The target was a DUF4440 domain-containing protein from Pelagibius.

Target sequence: MNAETEIAEVLYTLEARLMDPLVRCSPSVVDGLLSDDFVEFGSSGRVYDKAIMIEALRQDPGFDGPRTIINFKALELSSLVVLVTYRIRETGTIRSSIWRSNGEYWEMVFHQGTRSASG

Starting minibinder sequence: QFTFELNIGFIYAFRLERADKKMKKILLKALKFFYNEKKVSKKDYEESKKQLKSDEFRKRIEKAFEKGLLVDVIFIKNENGKLRILIIPFKAN

Here is the predicted structure of the unmutated complex.
Amino acid sequence: MNAETEIAEVLYTLEARLMDPLVRCSPSVVDGLLSDDFVEFGSSGRVYDKAIMIEALRQDPGFDGPRTIINFKALELSSLVVLVTYRIRETGTIRSSIWRSNGEYWEMVFHQGTRSASG
Amino acid sequence: QFTFELNIGFIYAFRLERADKKMKKILLKALKFFYNEKKVSKKDYEESKKQLKSDEFRKRIEKAFEKGLLVDVIFIKNENGKLRILIIPFKAN
């Protein structure tokens, strides 16, 4: 069993969960997936901290359609810190996240969405 | 340091409340459903069934609960790969 492959699969799963409307409308679940120092730069230019993100997701969970992760890549920055990058097929946006583990579980520390240059 | 690229064919998540016979029964029923729906091969079905019944699987979940963590069990399959069963612990608020 390849430990690096398992880490990539776990992080893919956690990203997919954060895109699931049922998760997004559940503040306690989102709270467990984001670090207390979480920051996001949204594709619209809005900046979110953890509290702002939880409320934003509760208000607009994304029941308007599917969001499919493609081109998912995971790059280990250190033994407990991983950079992931991917695209969302339906919106064309390019995404990056930094995940940090404490040895027991992973939390998202940072997320950035960027509009595709091809528009 | 590593880089991986994944193409996922399906993913299903189960939030667990316990590590007991009821948990195992639910997961085995889900696995059987995926097999009957032809989402997983017979080989993957049999291997996954052994994994779900194993002491290792149960003990990993029990360890997470003892630490006060939430646990999801994930069935995930790459388009070109076999079915994987992941145990994902995460923080309880």

All structures and binding effects described here were computed, not measured.

## Variant 1: I88F

Per the model, I88F probably impaired recognition of the target severely. In the reference, the best design so far, Ile88 on the binder's fourth strand lay against the target's helical residues Val10 and Leu14. With phenylalanine, the binder could not be placed reliably, suggesting that this hydrophobic patch had too little room for a ring.

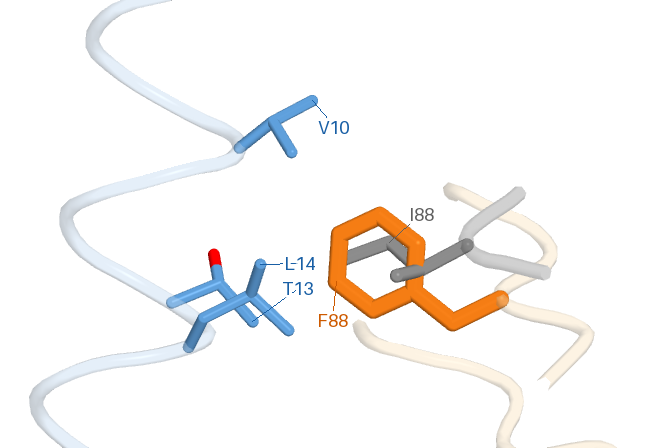
I88F near target Val10, Thr13 and Leu14, with the old side chain in gray, the new one in orange and target residues in blue. In every panel, a dashed line is a polar contact in that particular model; the text follows the consensus of the predictions, so the two can differ.

## Variant 2: I11N/K91W

I11N/K91W was expected to weaken the complex. Binder Ile11, on the second strand, had only grazed target Thr13 and Ala16. Binder loop residue Lys91 had formed a salt bridge with target Asp36 and rested on Tyr105, despite the nearby positive charge of target Lys50. The variant's binding mode was uncertain. Tryptophan cannot form that salt bridge, but either substitution could have been responsible.

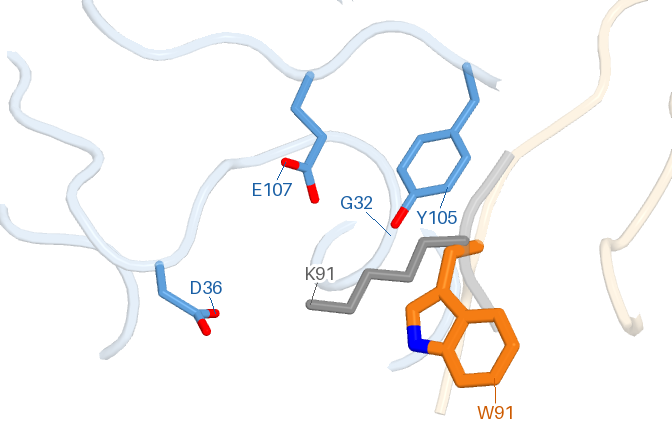
K91W beside target Gly32, Asp36, Tyr105 and Glu107.

## Variant 3: L86R

The L86R variant's predicted affinity was maintained. Leu86, on the binder's fourth strand, had leaned on target Glu9. Arginine kept that contact, reached target Met1 and formed salt bridges with Glu6 and Glu9, while binder Glu5 met target Lys73. The cost of removing water from the charged groups may have offset the new pairings. The reference kept leucine.

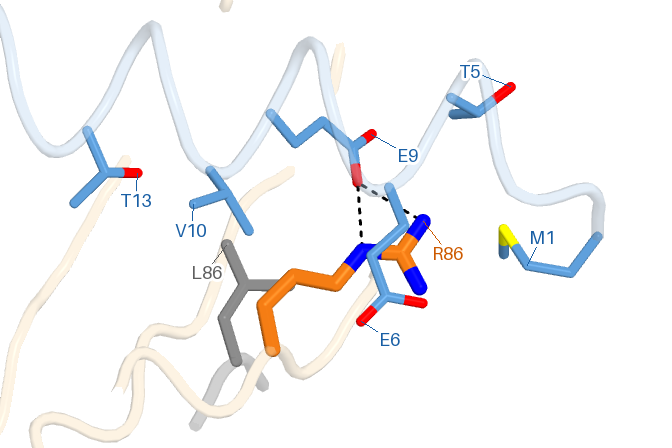
L86R among target Met1, Thr5, Glu6, Glu9, Val10 and Thr13.

## Variant 4: L86F

According to the model, L86F probably impaired recognition. Where binder Leu86 had sat against target Glu9, phenylalanine gave no dependable docked structure. Since both leucine and arginine were accommodated, the position seemed to need a side chain more flexible than an aromatic ring.

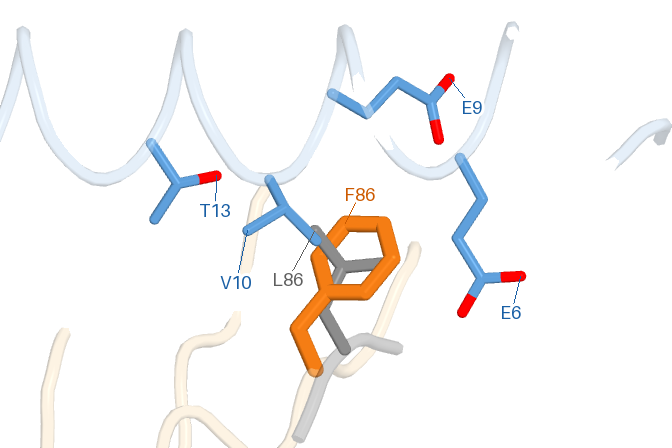
L86F near target Glu6, Glu9, Val10 and Thr13.

## Variant 5: R15W

R15W was expected to leave the complex about as stable as before. Arg15, on the binder's second strand, had been close to the like charge of target Arg17. Tryptophan removed that charge but made no lasting target contact, and binder Ile76 came to rest on target Glu9. Any repulsion had apparently cost little, and the substitution was not kept.

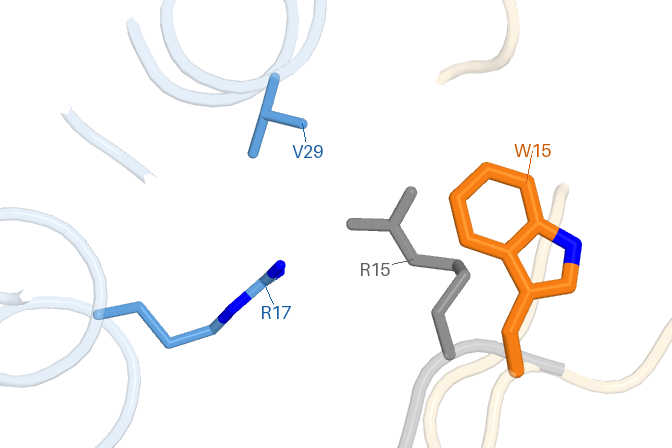
R15W with target Arg17 and Val29.

## Variant 6: K91L

The K91L variant's predicted affinity decreased. Leucine could not replace the salt bridge from binder Lys91 to target Asp36, and the model no longer settled on a binding mode. Lysine's combination of a charged tip and a chain able to lie on target Tyr105 probably suited the site. This also suggested that K91W could have contributed to the loss in variant 2.

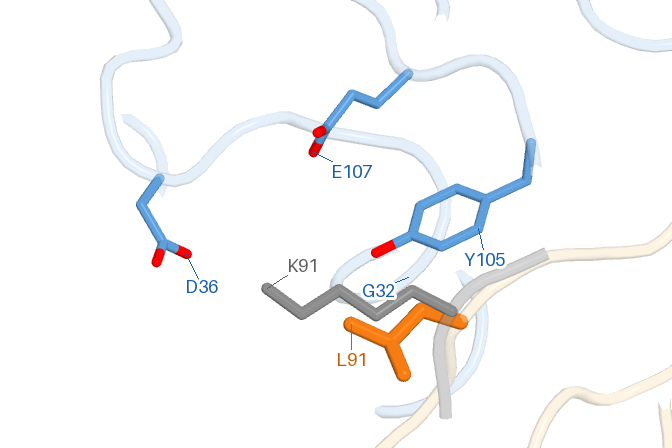
K91L beside target Gly32, Asp36, Tyr105 and Glu107.

## Variant 7: R84P

Per the model, R84P probably caused a large loss of recognition. Arg84, on the binder's fourth strand, had touched target Met1 and formed a salt bridge with Glu9. No reliable complex emerged with proline, which lacks both the charge and the backbone NH used in strand pairing. A lost salt bridge, a distorted strand or both could explain the result.

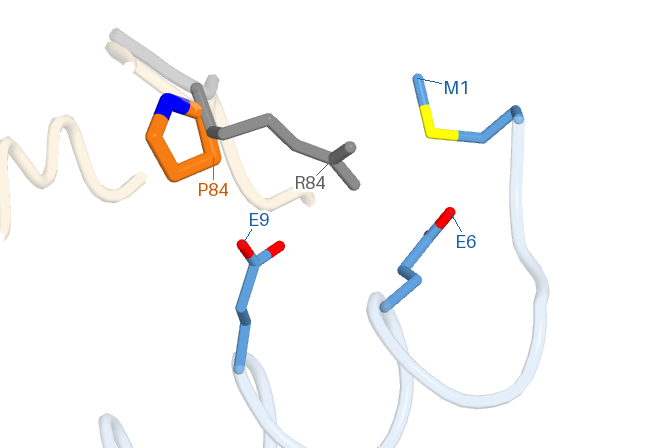
R84P laid onto the reference pose, near target Met1, Glu6 and Glu9.

## Variant 8: K67H

K67H was expected to leave the strength of the complex essentially unchanged. Lys67, in the binder's third helix, had lain against target loop residue Glu104 and formed a salt bridge with it. Histidine stayed in contact and made a hydrogen bond instead, so a polar partner seemed sufficient. Lysine was retained.

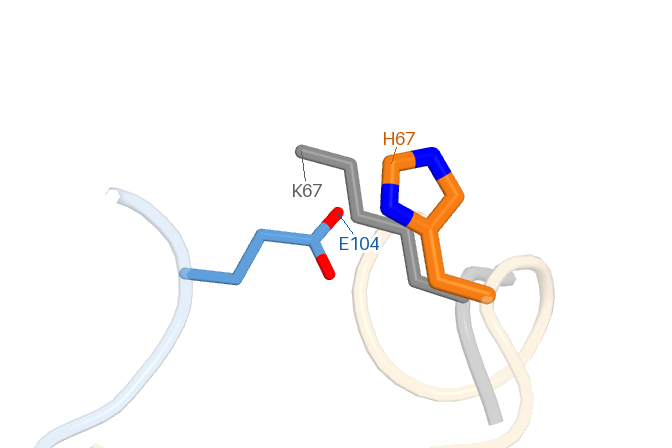
K67H next to target Glu104.

## Variant 9: L69T

The L69T variant's computed affinity fell. Binder loop residue Leu69 had rested against target Tyr105, and with threonine the binder's placement became uncertain. The shorter, more polar side chain probably covered the aromatic ring less well.

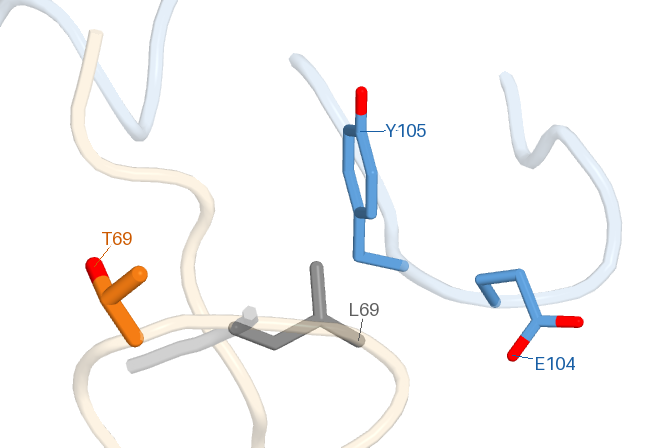
L69T laid onto the reference pose, beside target Glu104 and Tyr105.

## Variant 10: E5N/L6A

In the model, E5N/L6A probably enhanced recognition, and the variant became the reference. Both positions lay in the loop after the binder's first strand. Asn5, like Glu5 before it, only brushed target Asn71 and Phe72. Leu6 had pressed against target Tyr12, whereas Ala6 hydrogen-bonded to it through the backbone. Binder Ala13 also gained contact with target Arg17. A less bulky loop may have seated more easily, but the effects of the two substitutions could not be separated.

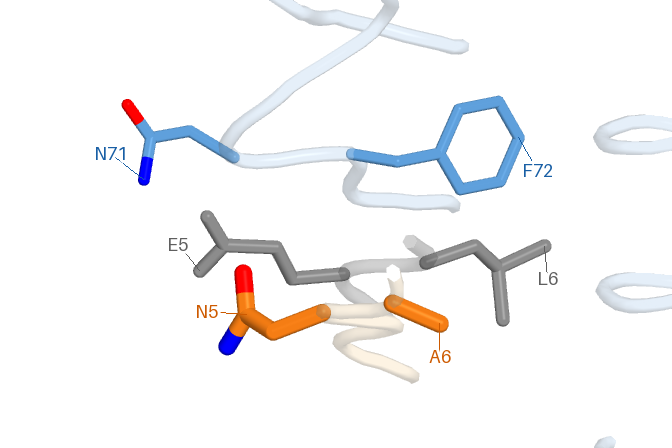
E5N/L6A near target Asn71 and Phe72, with the old binder laid onto the new pose.

## Variant 11: F10L

F10L was expected to have little effect on the complex. At this position on the binder's second strand, neither phenylalanine nor leucine made a persistent target contact, which probably explained the tolerance. The reference kept Phe10.

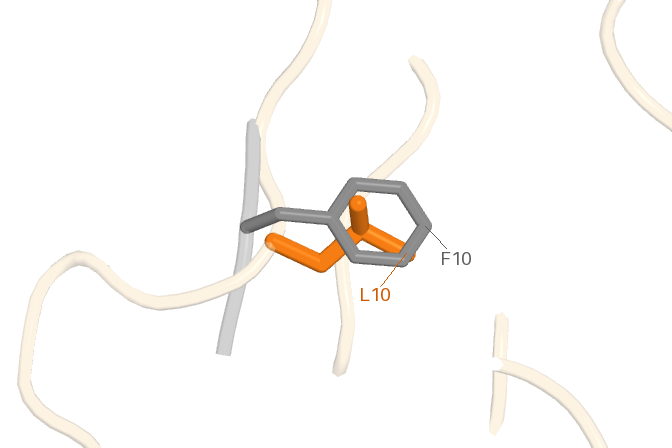
F10L, with no target residue close enough to be drawn.

## Variant 12: P89H

The P89H variant's predicted affinity increased, and the substitution was carried forward. Pro89, on the binder's fourth strand, had lain against target Tyr105. Histidine instead hydrogen-bonded to the backbone of target Glu104, while the salt bridge between binder Arg60 and target Glu6 disappeared. The new bond may have anchored the target loop, and removing proline may also have eased the strand's geometry.

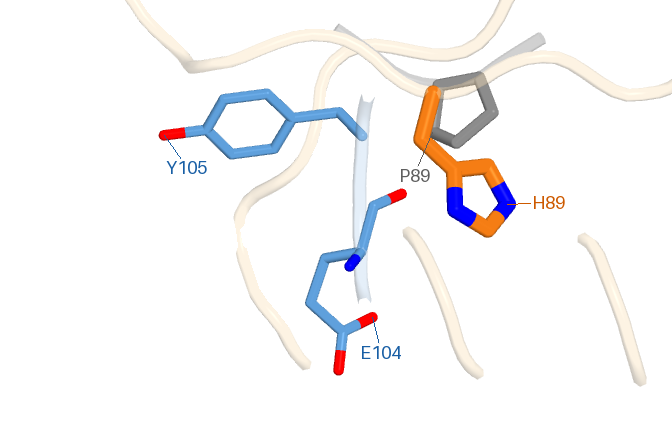
P89H beside target Glu104 and Tyr105.

## Variant 13: F4I

Per the model, F4I probably left recognition intact. In the reference, Phe4 on the binder's first strand touched target Tyr12 and Phe72. Isoleucine lay against target Ala8 instead, and binder Arg84 lost contact with target Met1. Backbone hydrogen bonding from position 4 to target Phe72 survived, suggesting that strand pairing mattered more than the ring. F4I was not adopted.

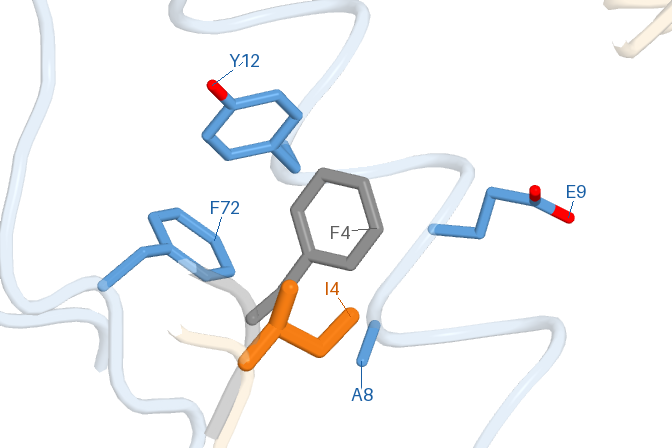
F4I among target Ala8, Glu9, Tyr12 and Phe72.

## Variant 14: I8L

I8L was expected to strengthen the complex, making this variant the new reference. Binder loop residue Ile8 had sat against target Tyr12, while leucine only skimmed Tyr12 and Ala16. Binder Gln1 gained a backbone hydrogen bond to target Glu4, and binder Ala6 lost its bond to Tyr12. These contacts did not clearly explain the gain, although moving the branch point away from the backbone may have relaxed the loop.

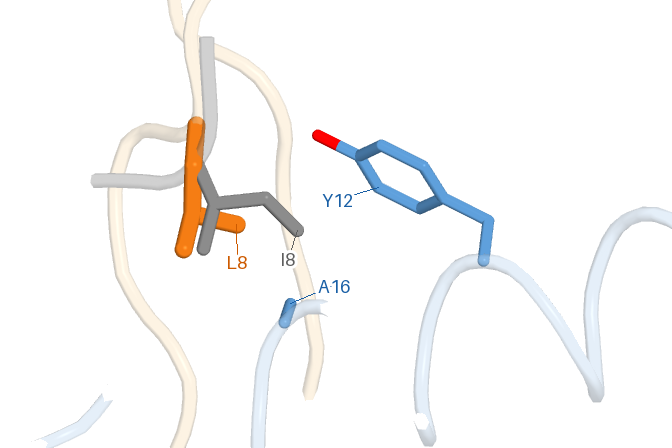
I8L near target Tyr12 and Ala16.

## Variant 15: E17P/F90I

The E17P/F90I variant's predicted affinity dropped sharply. Binder loop position 17 had no stable target contact with either residue. Phe90, on the binder's fourth strand, had covered target Leu14 and Leu33, whereas isoleucine made only glancing contact with target Gly32, Leu33 and Tyr105. The binder shifted, and its Gln1, Phe2 and Phe4 lost contacts with target Glu4, Thr5 and Phe72, respectively. Losing a hydrophobic anchor was a plausible cause, but proline could also have disturbed the fold.

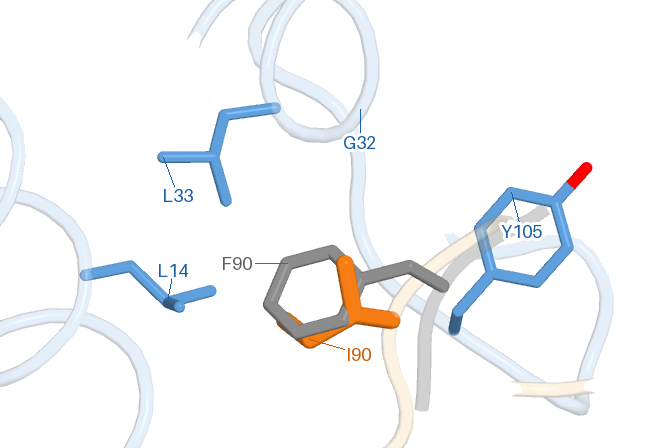
F90I near target Leu14, Gly32, Leu33 and Tyr105.

## Variant 16: D72W

According to the model, D72W probably impaired recognition greatly. Asp72, on the binder's third strand, had formed a salt bridge with target Arg17 in the starting design but only just reached it in the current reference. With tryptophan, no convincing bound arrangement was found. Crowding by the large ring may have mattered more than the lost charge.

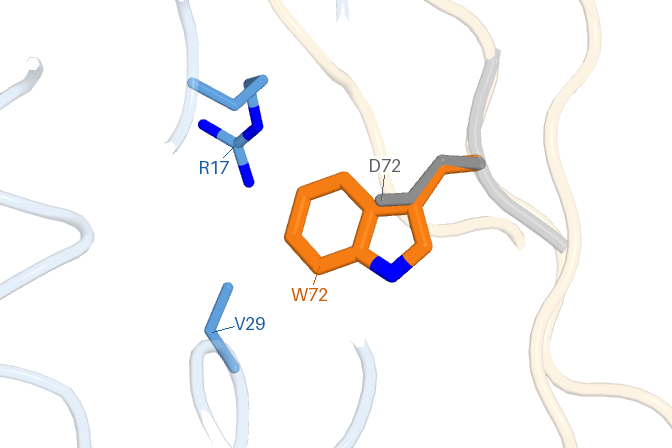
D72W laid onto the reference pose, near target Arg17 and Val29.

## Final design and target preferences

The best design was variant 14, carrying E5N/L6A/I8L/P89H. It was predicted to bind far better than the starting design, with a confidently modelled interface.

Final sequence: QFTFNANLGFIYAFRLERADKKMKKILLKALKFFYNEKKVSKKDYEESKKQLKSDEFRKRIEKAFEKGLLVDVIFIKNENGKLRILIIHFKAN

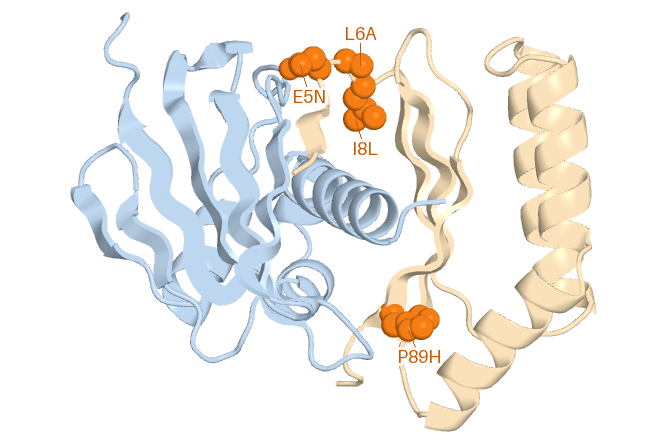
The final complex, with the target in pale blue, the binder in pale orange and side chains that differ from the start as orange spheres.

The predictions favored a binder that paired with a target strand and covered the neighboring helix with nonpolar side chains. Binder Phe2 and Phe4 made backbone hydrogen bonds with target Ala74 and Phe72, and position 4 also accepted isoleucine. The following loop did best with Asn5, Ala6 and Leu8, with Asn5 hydrogen-bonding to target Asn71 in the final complex. Binder Ile74, Ile76, Leu86 and Ile88 covered the target helix from Glu9 to Arg17, and binder Phe90 bridged target Leu14 and Leu33.

Around that core, the predictions favored binder Arg84 against target Glu9. The target's Glu104 and Tyr105 loop was best served by lysine or histidine at binder position 67, leucine at 69, histidine at 89 and lysine at 91.

The predictions argued against aromatic rings at binder positions 72, 86 and 88, proline at 84, threonine at 69, nonpolar replacement of Lys91, and the E17P/F90I pair. Adding salt bridges at position 86 or removing the like charge at 15 brought no computed benefit.